Engineer: The target is the ForF protein from Sulfurihydrogenibium: MELKEKLQKVQEKLENANINPDIDLEFFFFDENSNPLTKPYILVKYYPTETDVRESKIELSQSLLNEDVDNIVGFITFQIENFESEIDSVEFGGE

The starting antibody Fv is: VH: EVQLVESGGGLVKPGGSLKLSCAASGFTFSSYNMSWVRQTPEKRLEWVAMILSKTGAIYYPDSVKGRFTISRDNAKNTLYLQMSSLRSEDTAMYYCARQEPGNPLAYWGQGTLVTVSS VL: DIQMTQSPASQSASLGESVTITCLASQTIKDYLAWYQQKPGKSPQLLIYAASNLADGVPSRFSGSGSGTKFSFKISSLQAEDFVSYYCQQGYSHRLTFGGGTKLEIK

Where do they meet?

Analyst: Mainly along a target helix carrying G74, F75 and F78, followed by the acidic E81, E84 and E86. Numbering is sequential along each chain, and residues without a VH or VL label are the target's. All structures and outcomes here are computed predictions, untested by experiment.

Engineer: True or false: VH T28I/Y59R binds less tightly than the starting baseline.

Analyst: True, far less tightly, by prediction. VH Y59 lies against G74 and hydrogen-bonds to its backbone, while VH T28 only grazes E95. Arginine may suit that flat patch poorly, but the mutant has no reliable pose to show it.

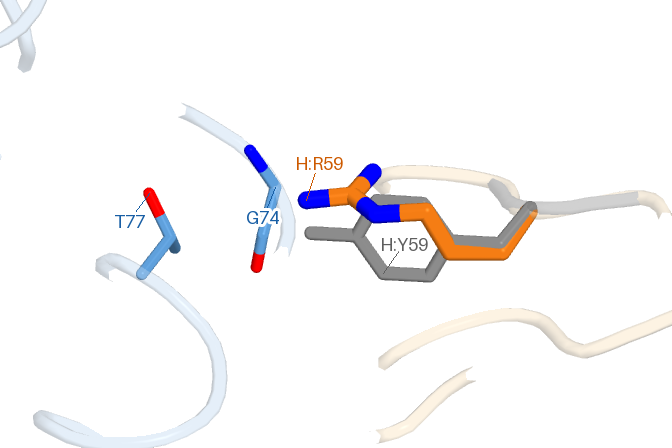
VH Y59R overlaid on the earlier pose near G74 and T77, with the old side chain gray, the new orange and the target blue. The close-ups each come from a single predicted structure, whose polar contacts are dashed; only those that persist from model to model count as bonds in the text.

Engineer: Does the antibody bind better with VH R98I/E100Q and VL H94M/R95Y?

Analyst: No, it is predicted to be worse. VL Y95 gains a hydrogen bond to N71, but the three other replacements remove bonds to the target backbone at G94, G93 and F75, and the pose moves.

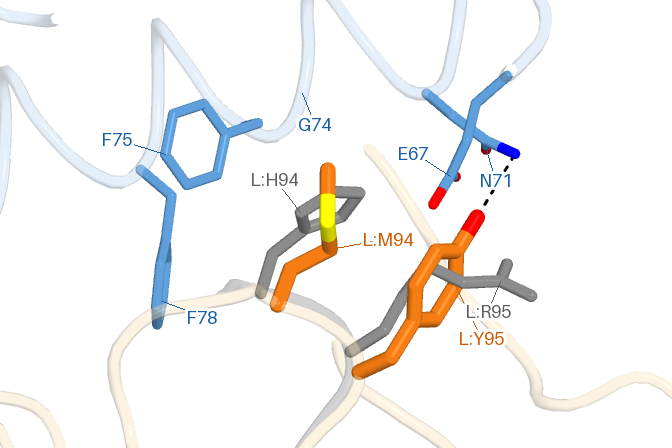
VL H94M/R95Y beside N71, G74, F75 and F78.

Engineer: Would VL G91S/H94L bind less well than the baseline?

Analyst: Yes, much less well in the model. VL S91 adds no real contact, and the binder shifts. Leucine at VL 94 loses histidine's packing and hydrogen bond with F75, suggesting that this position needs a polar group.

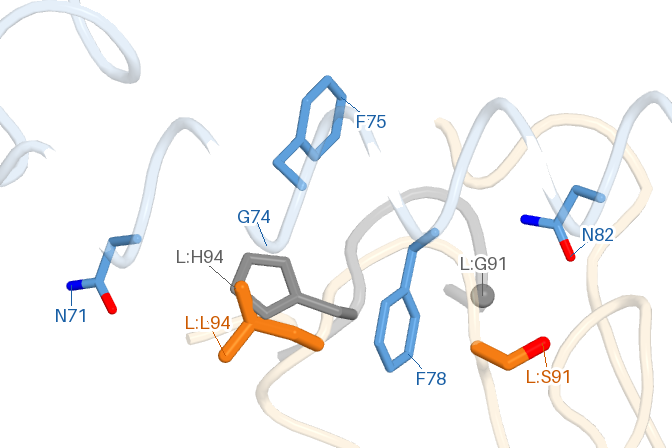
VL G91S/H94L near G74, F75, F78 and N82.

Engineer: Is VH P101T/N103Y a gain or a loss?

Analyst: Seemingly neither, a predicted wash. VH 101 trades V90 for S85. VH Y103 still rests on F78 but drops asparagine's bond to N82, so that bond looks dispensable.

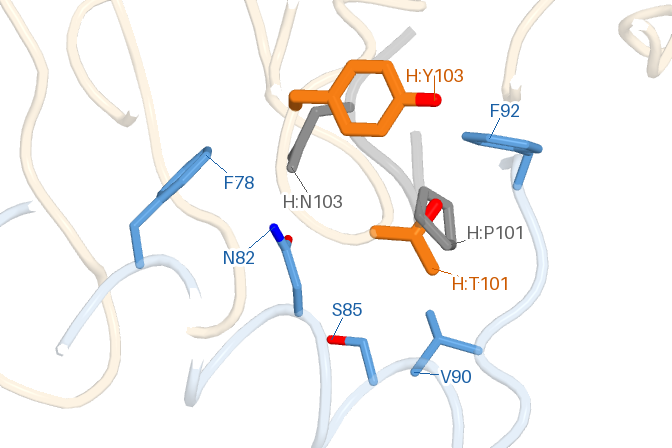
VH P101T/N103Y with F78, N82, S85 and V90.

Engineer: True or false: VH S53Y/Y59F with VL Y32K/H94Q binds less tightly than the baseline.

Analyst: False; it is predicted to bind more tightly and becomes the baseline. VL K32 turns a hydrogen bond with E86 into a salt bridge. VL Q94 keeps the packing on G74, F75 and F78 and donates its hydrogen bond to the backbone of N71 instead. VH F59 covers G74 without the hydroxyl, and VH Y53 only brushes the helix. No single replacement can take the credit.

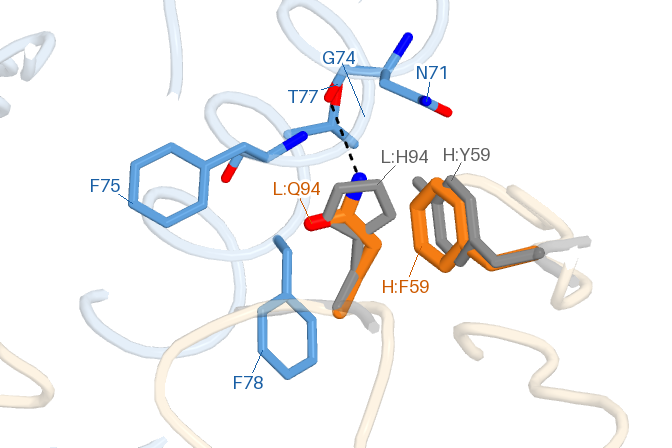
VL H94Q and VH Y59F against N71, G74, F75 and F78.

Engineer: Does it bind better with VH G26F/F59L and VL K32R/Y92M?

Analyst: No, worse, the model says. VL R32 keeps the charge but loses the E86 salt bridge, and VL M92 gives up tyrosine's contacts with F75 and Q79. VH L59 still reaches G74, VH 26 stays clear of the target, and the pose shifts.

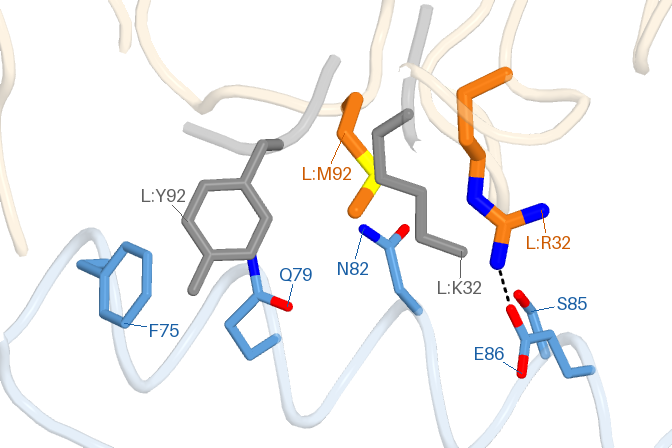
VL K32R/Y92M near F75, Q79 and E86.

Engineer: Would VH K54R/T55H/F59Q/N103L bind less well?

Analyst: Yes, the computed loss is large. VH R54 pairs with E81 and E84, and VH H55 gains contact with T77. However, VH Q59 leaves G74 and VH L103 leaves F78, and that lost packing may outweigh the additions.

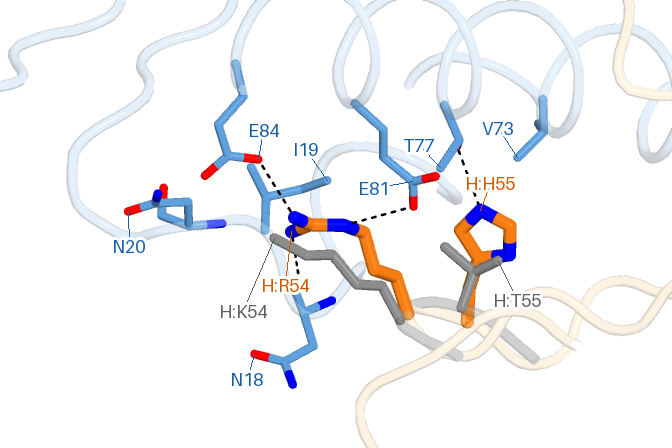
VH K54R/T55H near T77, E81 and E84, with the old binder overlaid on the new pose.

Engineer: Is VH N33D/F59S/N103D with VL Y92E a gain or a loss?

Analyst: A heavy predicted loss, with no dependable pose. It removes the rings that rest on G74 and F75 and brings three carboxylates toward an acidic helix, so repulsion is plausible.

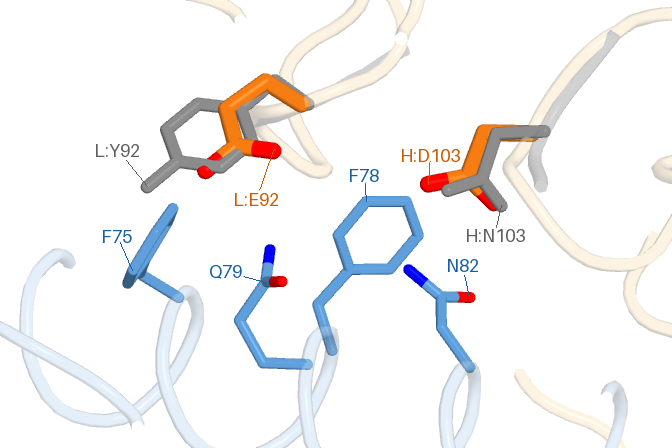
VL Y92E and VH N103D overlaid on the earlier pose near F75, F78, Q79 and N82.

Engineer: True or false: VH T55S/N103F binds less tightly than the baseline.

Analyst: False; modelled binding is tighter, so both carry forward. Where threonine only grazes E81, VH S55 bonds to it through both backbone and side chain. VH F103 hardly meets F78 and loses its bond to N82, but VH Q99 and VH G102 now engage N82.

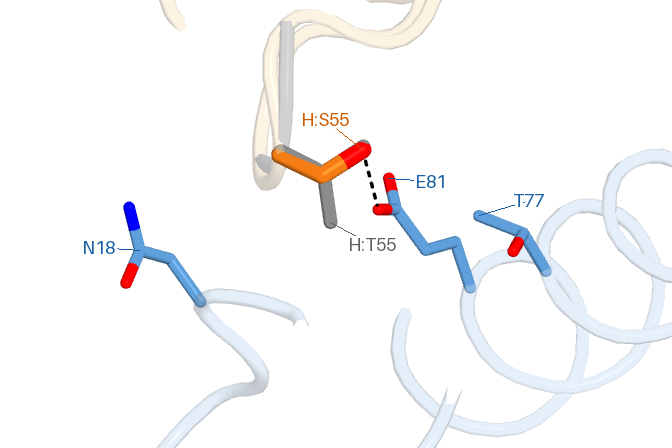
VH T55S beside T77 and E81.

Engineer: Does it bind better with VH K54R/S55T/P101G/G102T?

Analyst: No, it is expected to bind worse. VH R54 keeps lysine's contacts and VH T102 gains packing on F78. Against that, VH T55 loses the side-chain bond to E81, VH G101 loses proline's packing on S85 and S89, and VH Q99 releases N82.

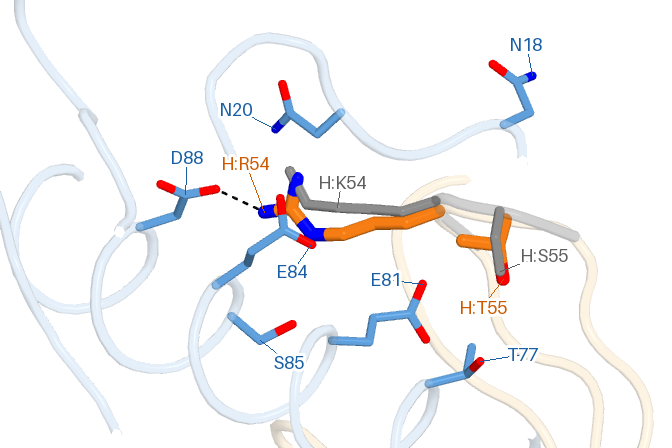
VH K54R/S55T near E81, E84 and D88.

Engineer: Would VH F27I/L52R with VL K30R/K32W bind less well?

Analyst: Yes, far less well by prediction, and its pose is uncertain. VH 27 and VL 30 make no lasting contact in the baseline. Likelier causes are arginine displacing the leucine that packs on F78 and E81, and the loss of VL K32's charge near E86.

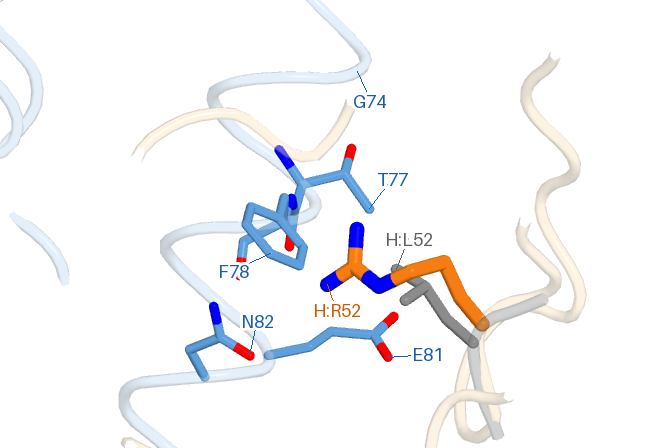
VH L52R overlaid on the earlier pose near F78 and E81.

Engineer: Is VH N33T/K54R a gain or a loss?

Analyst: A predicted gain, and the new baseline. VH 33 only skims E81 either way. VH R54 moves the salt bridge from D88 to E84, packs on N20 and bonds to E81 through its backbone, while VH Y53 now hydrogen-bonds to E84. The same arginine appears in two losing mutants, so its value may depend on its neighbours.

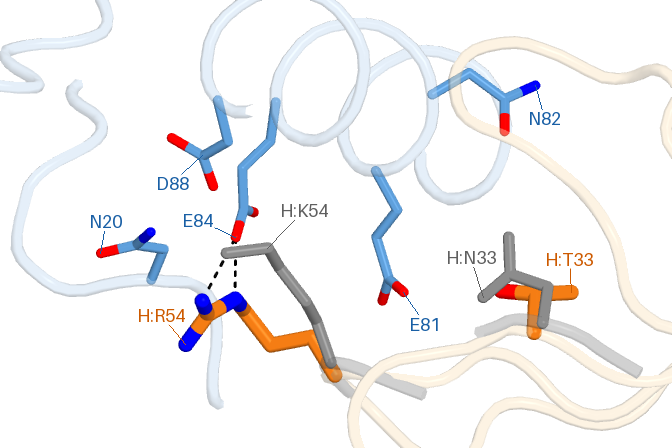
VH N33T/K54R near N20, E81, E84 and D88.

Engineer: True or false: VH Y32T with VL Y92F binds less tightly than the baseline.

Analyst: False; computed binding is roughly equal, and the baseline stays. VH Y32 has little contact to lose. VL F92 preserves the F75 packing and the backbone bond to Q79, so the hydroxyl appears unnecessary.

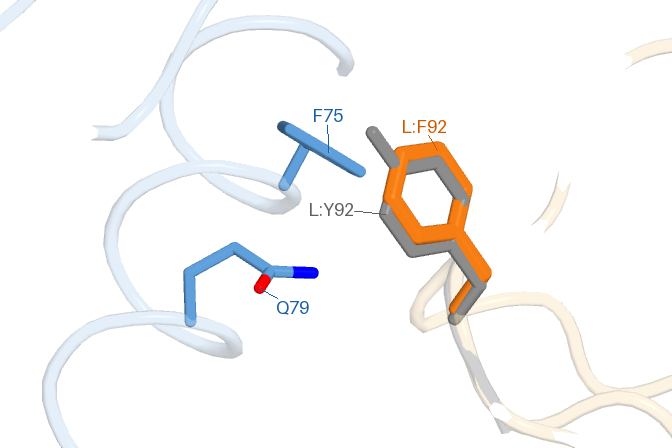
VL Y92F beside F75 and Q79.

Engineer: Does it bind better with VH Y53P and VL Q94E?

Analyst: No, the prediction is much worse. VH P53 loses the E84 bond and the packing on E81 and S85. VL E94 keeps only F78, perhaps because a carboxylate cannot donate a hydrogen bond to N71's backbone as the amide does.

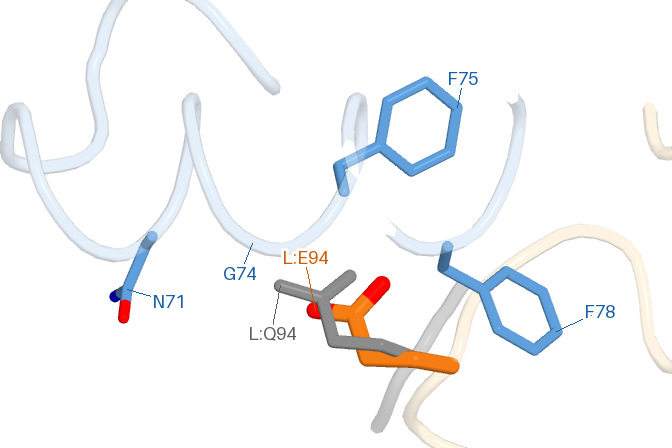
VL Q94E near N71, G74, F75 and F78.

Engineer: Would VH Y53G/S55D with VL Q27A/Y92I bind less well?

Analyst: Yes, less well in the model. Backbone bonds to E81 and Q79 remain, but each replacement costs a side-chain contact: VH 53 with E84, VH 55 with E81, VL 27 with S63 and VL 92 with F75.

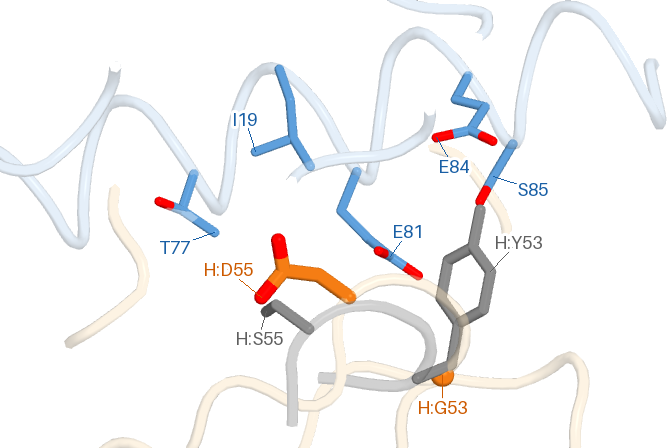
VH Y53G/S55D near T77, E81, E84 and S85.

Engineer: Is VH Y53G/F59Y/Q99R with VL G91A a gain or a loss?

Analyst: A large predicted loss. VH Y59 regains its bond to G74, VH R99 adds packing on F78, and VL A91 adds little. Losing the VH Y53 ring again coincides with VH R54 leaving N20, though the contacts don't explain the size of the drop.

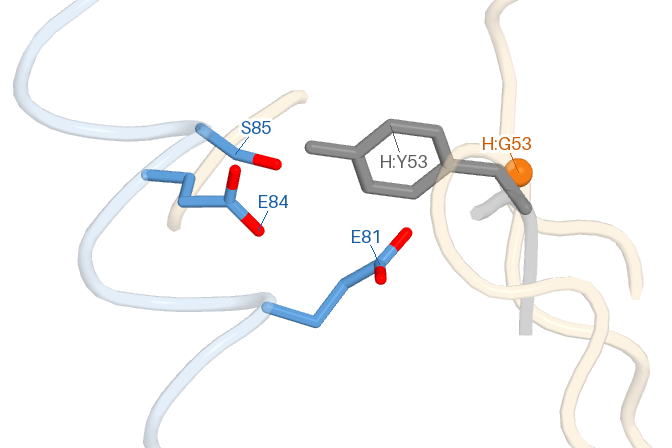
VH Y53G beside E81, E84 and S85.

Engineer: True or false: VH G102I with VL S93G binds less tightly than the baseline.

Analyst: True, as modelled. VL 93 is marginal before and after. VH G102 bonds through its backbone to N82 and S85, and isoleucine loses both bonds, perhaps because its bulk holds the loop off the helix.

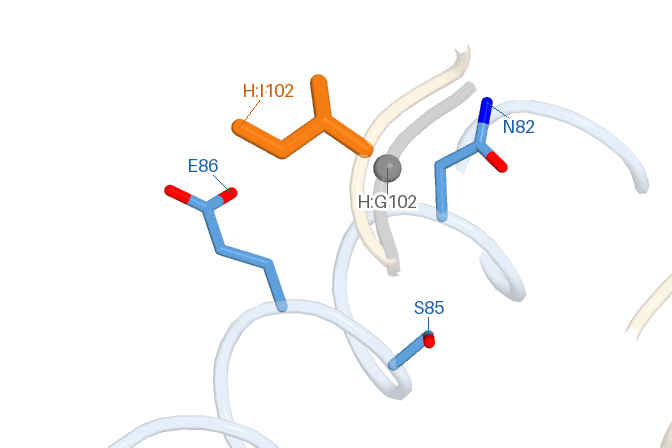
VH G102I near N82, S85 and E86.

Engineer: Which design is best overall?

Analyst: The one carrying VH N33T/S53Y/K54R/T55S/Y59F/N103F and VL Y32K/H94Q, predicted with a confident interface to bind far better than the start: VH: EVQLVESGGGLVKPGGSLKLSCAASGFTFSSYTMSWVRQTPEKRLEWVAMILYRSGAIFYPDSVKGRFTISRDNAKNTLYLQMSSLRSEDTAMYYCARQEPGFPLAYWGQGTLVTVSS VL: DIQMTQSPASQSASLGESVTITCLASQTIKDKLAWYQQKPGKSPQLLIYAASNLADGVPSRFSGSGSGTKFSFKISSLQAEDFVSYYCQQGYSQRLTFGGGTKLEIK

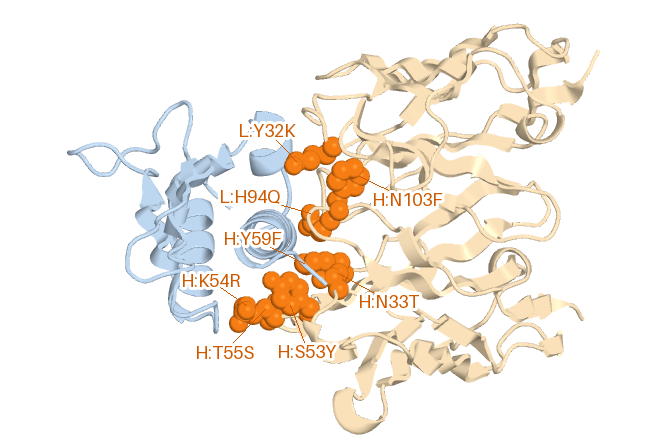
The final complex, with the target pale blue, the binder pale orange and the changed side chains as orange spheres.

Engineer: What does this target want from a binder?

Analyst: The predictions favor covering G74, F75 and F78 with VH M50, VH L52 and aromatic rings at VH 59 and VL 92, plus a neutral hydrogen-bond donor, glutamine, at VL 94. On the acidic stretch they favor VH Y53, R54 and S55 around E81 and E84, and VL K32 opposite E86. VH Q99, P101 and G102 fit closely along N82, S85 and S89.

They disfavor added carboxylates, arginine in place of the packing at VH 52 or VH 59, and larger side chains at VH 102 or VL 91. Every mutant combines replacements, so these preferences for single positions remain inferences.